A binder for the DUF6291 domain-containing protein from Alistipes faced a surface where charged and oily side chains lie close together on helices and loops. Covering the oily ones is favorable, but a buried charge needs a partner to replace the water it loses. All structures and binding effects described here were computed, not measured.

Target sequence: MSTPKADAKERNGFTFFRSFRDAVEMTDRDDQLVLYKAIANYALDGVEPDVSALGALGRLCWTAIRPNIKSGIIRYRN

Starting nanobody: QVQLVESGGGLVQVGGSLRLSCVVSGSIFSISAVGWYRQAPGKRREMVADIYGDYPPFYAGSVKGRFTISRDNAKKTSYLQMNNVKPEDTGVYYCRLSLRTAYWGQGTQVTVSS

Structure prediction before any mutation:
Amino acid sequence: MSTPKADAKERNGFTFFRSFRDAVEMTDRDDQLVLYKAIANYALDGVEPDVSALGALGRLCWTAIRPNIKSGIIRYRN
Amino acid sequence: QVQLVESGGGLVQVGGSLRLSCVVSGSIFSISAVGWYRQAPGKRREMVADIYGDYPPFYAGSVKGRFTISRDNAKKTSYLQMNNVKPEDTGVYYCRLSLRTAYWGQGTQVTVSS
């Protein structure tokens, strides 16, 4: 059996940087709801958000923060 | 104070064209995202298209290739050009302006008839 951490999709936690919160807070309330959920779901489970649920500013926000979240995922898997 | 006034709605034949306009009062137009949403009877309001700054416009899949969103910052006006309209395009179309807060117009009815 391979080690759970090498192949596991379950992650117990992640670093939520202040820059994520600051970027998300620039969007409206509906976008913020989608984005906070997207940060958690992507960081923990690798699940991309439905970008059609976001307005233009929300999609721009996601584009800006996603690489930093992805870097954390990659670091966790290594 | 921000007010959004949509115009250009009405009856249009299947396959026809219609242009919607949204005039915005307020200094934040040029720095805001501008969008068009629609709501058919019994359905949730859905995004149709939006535009922000100089980024390429974004379109819902159901309208891509048929609708075009544009903006004129000097006139504080957003346009939605609707071509090759279909019955499923029937609904109330709302203009949306957003930065940190979203502002909505009152809506304009579009009815597609055969």

Residues are numbered sequentially along each chain, not by an antibody scheme. Every change was made to the nanobody, and each variant was compared with the template, the best design up to then. The first template, the starting nanobody, had no reliably modelled position on the target.

## Variant 1

D50->E was predicted to bind worse. It lengthened an acidic CDR2 side chain by one carbon, but neither form docked convincingly, so contacts offered no explanation.

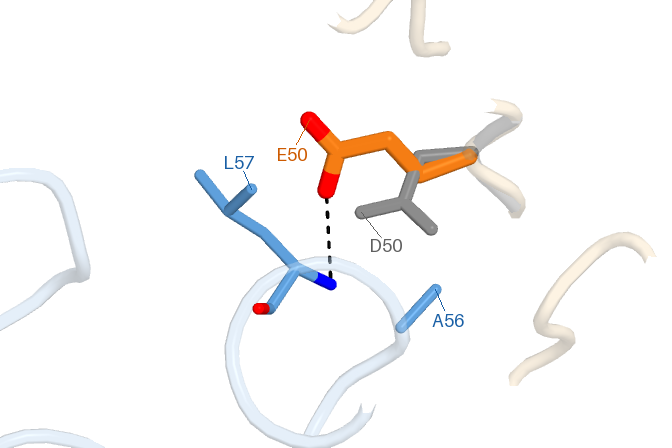
D50->E near target A56 and L57, with the old binder laid onto the new pose, the old side chain gray, the new one orange and target residues blue. Here and below, any dashes link polar atoms that lie close in one sampled model; the description keeps to bonds found in a majority of the models.

## Variant 2

For F58->I + S98->N + L99->F, the predicted effect was negative. CDR2 lost an aromatic ring while CDR3 gained an amide and a ring, and the binding mode remained uncertain.

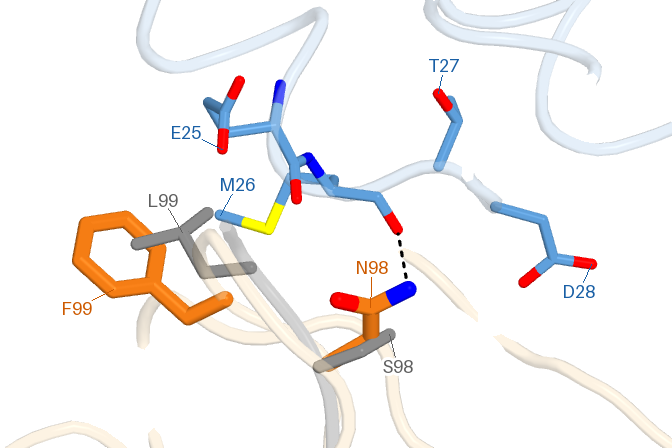
S98->N and L99->F near target E25, M26, T27 and D28, with the old binder laid onto the new pose.

## Variant 3

D54->N + F58->I + S98->N was expected to give a weaker binder. This set also removed a negative charge from CDR2, and again no dependable interface emerged.

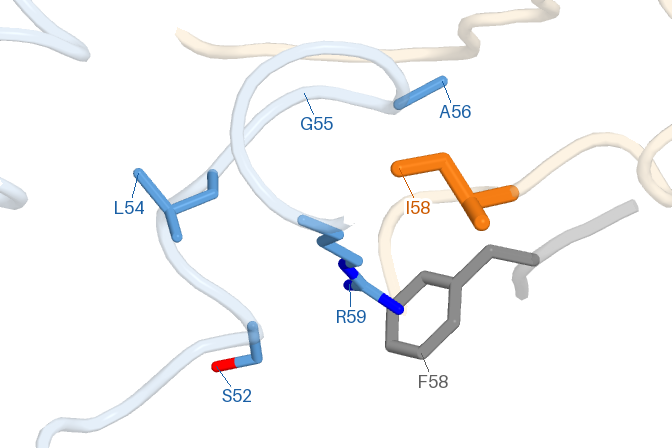
F58->I beside target L54, G55, A56 and R59.

## Variant 4

F58->P was predicted to weaken binding. Proline restricts the backbone and removes its amide hydrogen, but without a settled pose any structural explanation was a guess.

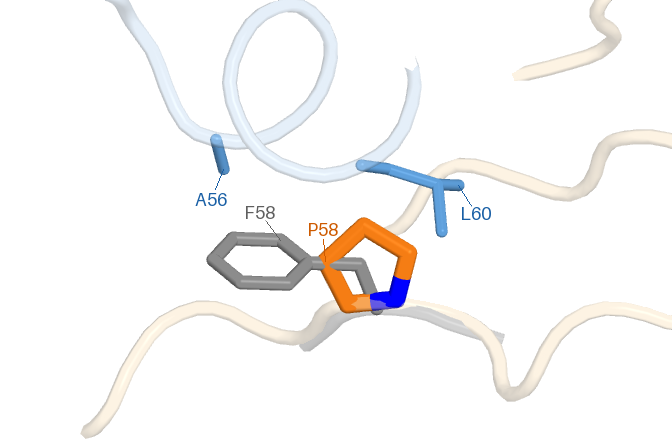
F58->P near target A56 and L60, with the old binder laid onto the new pose.

## Variant 5

A33->V + Y52->F + R100->P was inferior by the score. Adding bulk in CDR1, removing a hydroxyl in CDR2 and stiffening CDR3 left the placement unresolved.

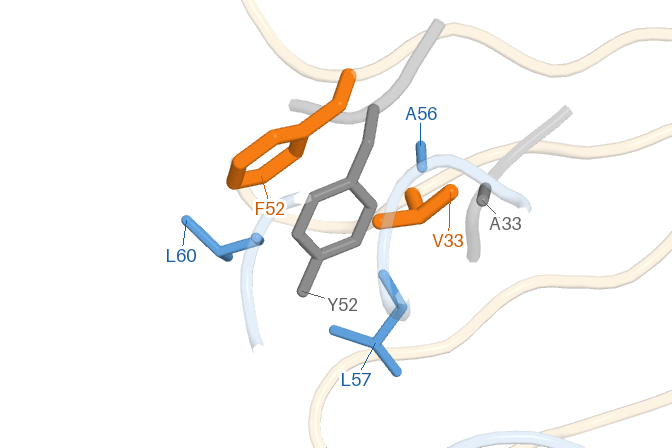
Y52->F and A33->V beside target A56, L57 and L60.

## Variant 6

A33->I + Y55->L + F58->Y + R100->E was predicted to bind worse. These changes spanned all three CDRs and reversed a charge, yet yielded no trustworthy contacts. The starting nanobody remained the template.

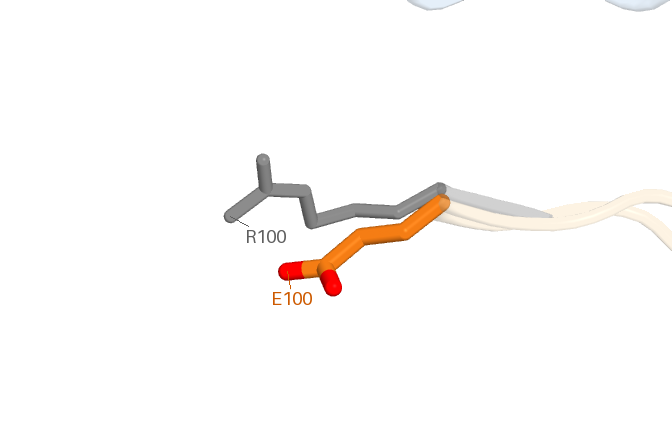
R100->E with the old binder laid onto the new pose and no target residue close enough to draw.

## Variant 7

Y52->W + R96->K + L99->F was predicted to strengthen binding, and a well-defined complex appeared. In CDR2, W52 lay against the target's helical L57 and L60. In CDR3, K96 formed a salt bridge with D28 in a target loop, and F99 rested on target M26.

Rings on hydrophobic side chains and a positive charge beside an acid plausibly suited this mixed surface, though no single change could be credited. This became the template.

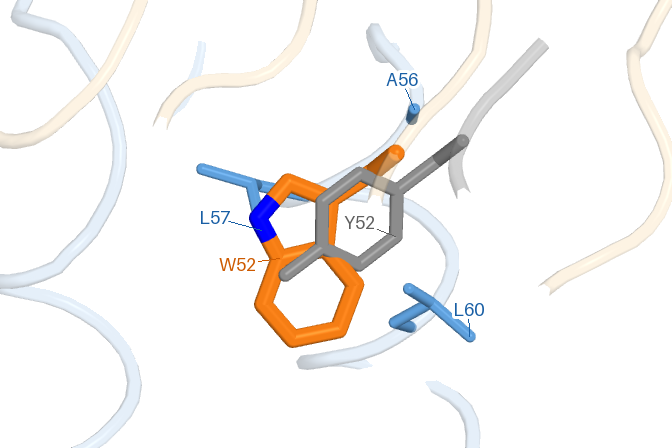
Y52->W with target A56, L57 and L60.

## Variant 8

D50->Q + F58->N + F99->L was expected to make a far weaker binder. In the template, D50 had touched target A56, hydrogen-bonded to its backbone and formed a salt bridge with target R59. F58 had leaned on R59, and F99 on M26. Removing the charge and both rings may have undercut too much at once, since the pose became unreliable.

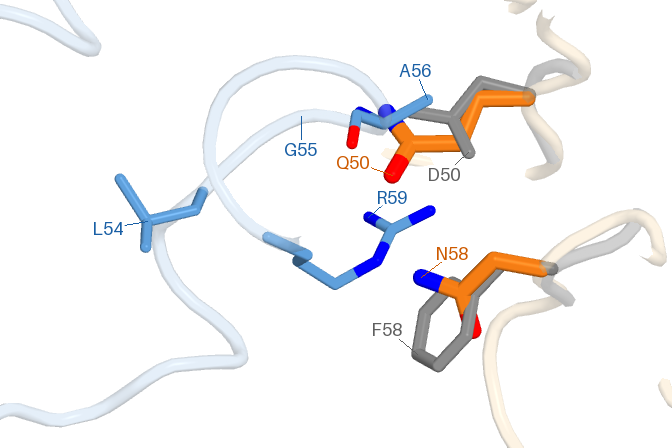
D50->Q and F58->N near target G55, A56 and R59, with the variant laid onto the template's pose.

## Variant 9

The predicted effect of I51->V was positive. This CDR2 residue only grazed target A56, with or without the extra carbon, so the contacts did not explain the gain. V51 was carried into the template.

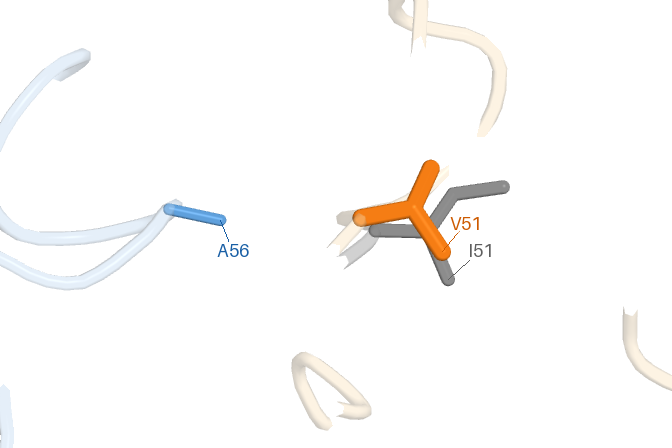
I51->V beside target A56.

## Variant 10

F58->I + S98->N was predicted to bind far worse. F58 had packed against target R59, and S98 had hydrogen-bonded to target D28. With both replaced, the nanobody no longer had a defined placement, and the fault could not be assigned to either.

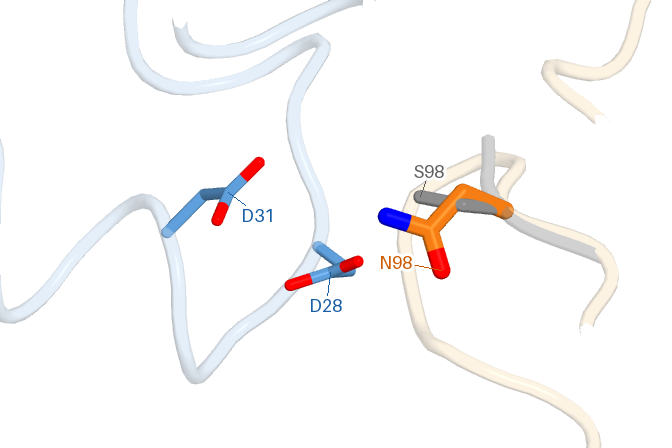
S98->N near target D28 and D31, with the variant laid onto the template's pose.

## Variant 11

F99->L was predicted to weaken binding. The ring's packing on target M26 disappeared, as did the backbone hydrogen bond between binder R100 and M26. L99 made a backbone hydrogen bond with target D28 instead. Phenylalanine's broad face probably suited the flexible methionine better and helped position CDR3.

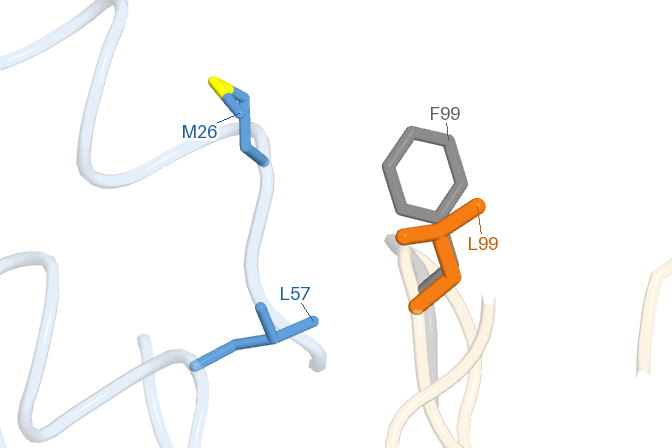
F99->L with target M26 and L57.

## Variant 12

D54->N + F58->I + S98->N, now on the current template, was far inferior by the score. Binder D54 had made no lasting contact, whereas F58 and S98 had engaged target R59 and D28. As in variant 10, the pose became uncertain, so neutralizing D54 did not rescue that pair of changes.

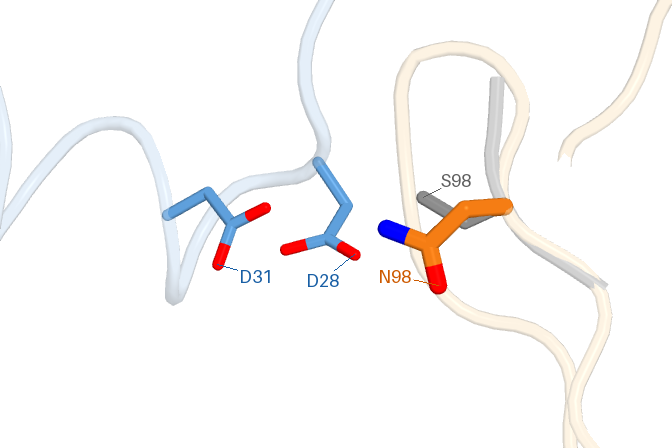
S98->N close to target D28 and D31, with the variant laid onto the template's pose.

## Variant 13

For F99->V, the predicted effect was strongly negative. Where phenylalanine had covered target M26, valine left no credible binding mode. Alongside the milder loss with leucine, this suggested that position 99 needed reach and surface area as well as hydrophobicity.

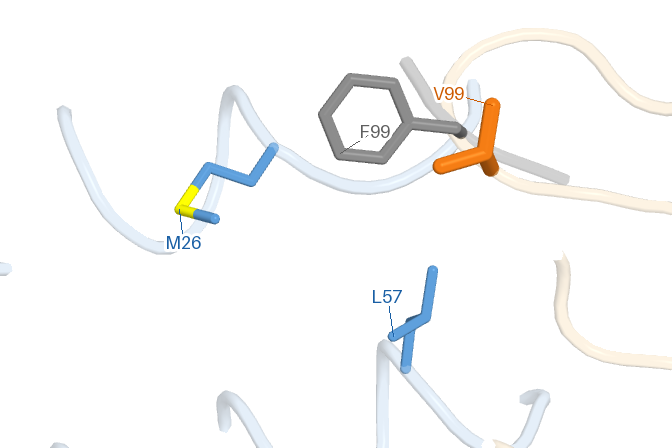
F99->V near target M26 and L57, with the variant laid onto the template's pose.

## Variant 14

W52->Y + F58->I + S98->N + T101->S was expected to be a stronger binder. The restored Y52 kept contact with target L57 and L60 and added A56. I58 reached target G55 and A56 as well as R59. Where serine had hydrogen-bonded only to target D28, N98 packed against it and bonded to its side chain, its backbone and D31. S101, like threonine, merely brushed target T27 and D28. Binder A33 lost its packing on L57, and D50 lost its salt bridge to R59.

Asparagine's longer amide seemed well matched to the neighboring acids. Yet F58->I + S98->N had fared badly in variants 10 and 12, so its value apparently depended on Y52, S101 or both. All four changes entered the template.

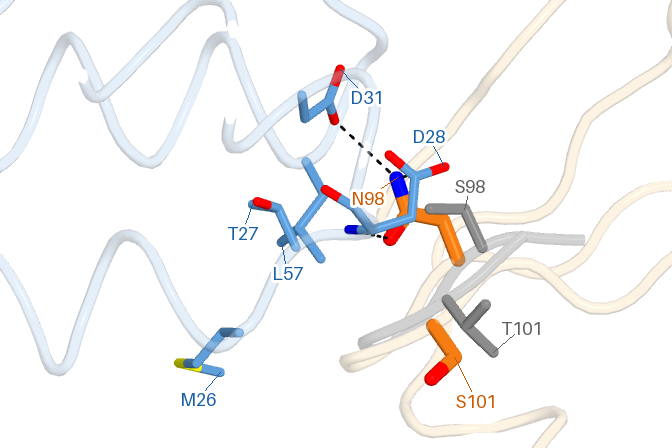
S98->N and T101->S with target M26, T27, D28 and D31.

## Variant 15

S32->A + D54->N was predicted to bind better. Neither the CDR1 position nor the CDR2 position held a steady contact before or after. Elsewhere, F99 regained packing on target M26. The effect may have been indirect, through loop shape or reduced negative charge, and both changes were kept.

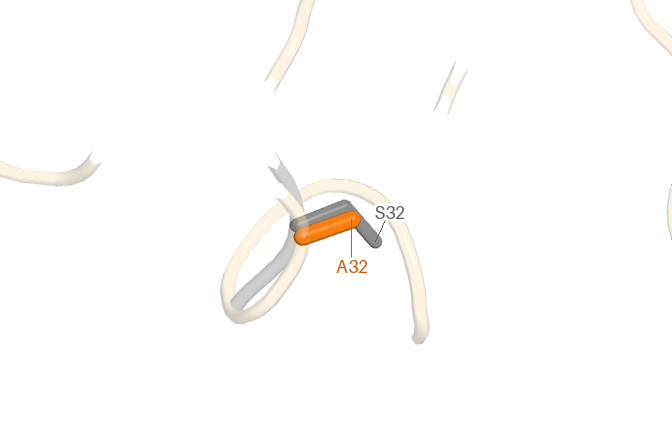
S32->A, with no target residue close enough to draw.

## Variant 16

N98->A + R100->G was inferior by the score. A98 still touched target D28 but lacked asparagine's hydrogen bonds to D28 and D31. G100 kept the backbone bond to target M26 and added backbone bonds to T27 and Q32, but gave up arginine's packing on M26. The new backbone bonds apparently did not make up for the lost side chains.

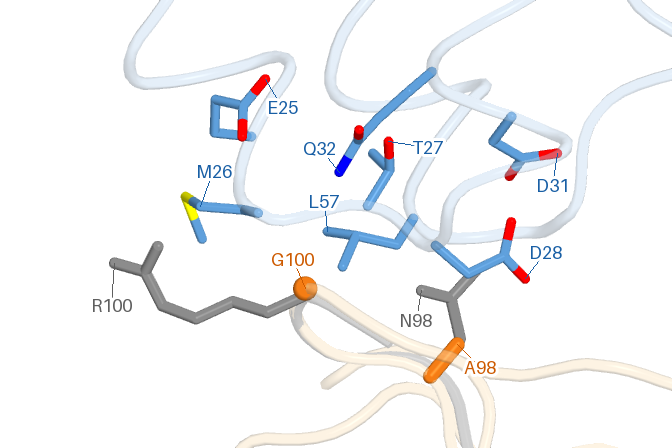
R100->G and N98->A with target M26, T27, D28, D31 and Q32.

## Variant 17

D50->N + Y52->T + I58->L was predicted to weaken binding greatly. In the template, these CDR2 residues had all met target A56, with Y52 extending to L57 and L60, and I58 to G55 and R59. Losing the acid and the ring while altering the branching at 58 left no reliable pose, though their separate costs were unknown.

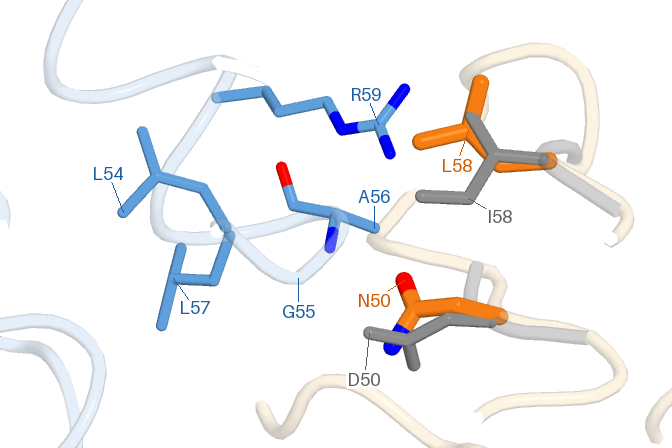
I58->L and D50->N near target G55, A56, L57 and R59, with the variant laid onto the template's pose.

## What the predictions favor

Variant 15 was the best design overall, predicted to bind far better than the start and with a confidently modelled interface. It carried S32->A + I51->V + D54->N + F58->I + R96->K + S98->N + L99->F + T101->S.

Final nanobody: QVQLVESGGGLVQVGGSLRLSCVVSGSIFSIAAVGWYRQAPGKRREMVADVYGNYPPIYAGSVKGRFTISRDNAKKTSYLQMNNVKPEDTGVYYCKLNFRSAYWGQGTQVTVSS

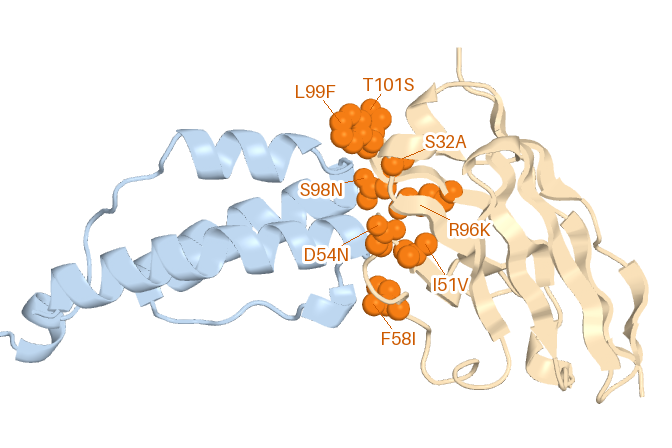
The whole final complex, with the target pale blue, the binder pale orange and side chains that differ from the start as orange spheres.

The predictions favored a binder that engaged two patches. On the target stretch from G55 to L60, CDR2 supplied mostly hydrophobic cover: an aromatic residue at 52 over L57 and L60, Y55 on L60, and I58 along G55, A56 and R59. Binder D50 added a hydrogen bond to the A56 backbone.

Around target M26, D28 and D31, CDR3 supplied a positive K96 for D28, a hydrogen-bonding N98 for both acids, and a large ring at 99 for M26. Binder R100 held M26 through both backbone and packing, while A102 rested against D28.

The clearest thing to avoid was a smaller aliphatic residue at 99. Combinations that replaced D50, shrank 52 to threonine, or stripped the side chains at 98 and 100 were also disfavored. I58 and N98 were favored only alongside Y52, S101 and the K96 and F99 already in place, so the predictions supported keeping these residues together.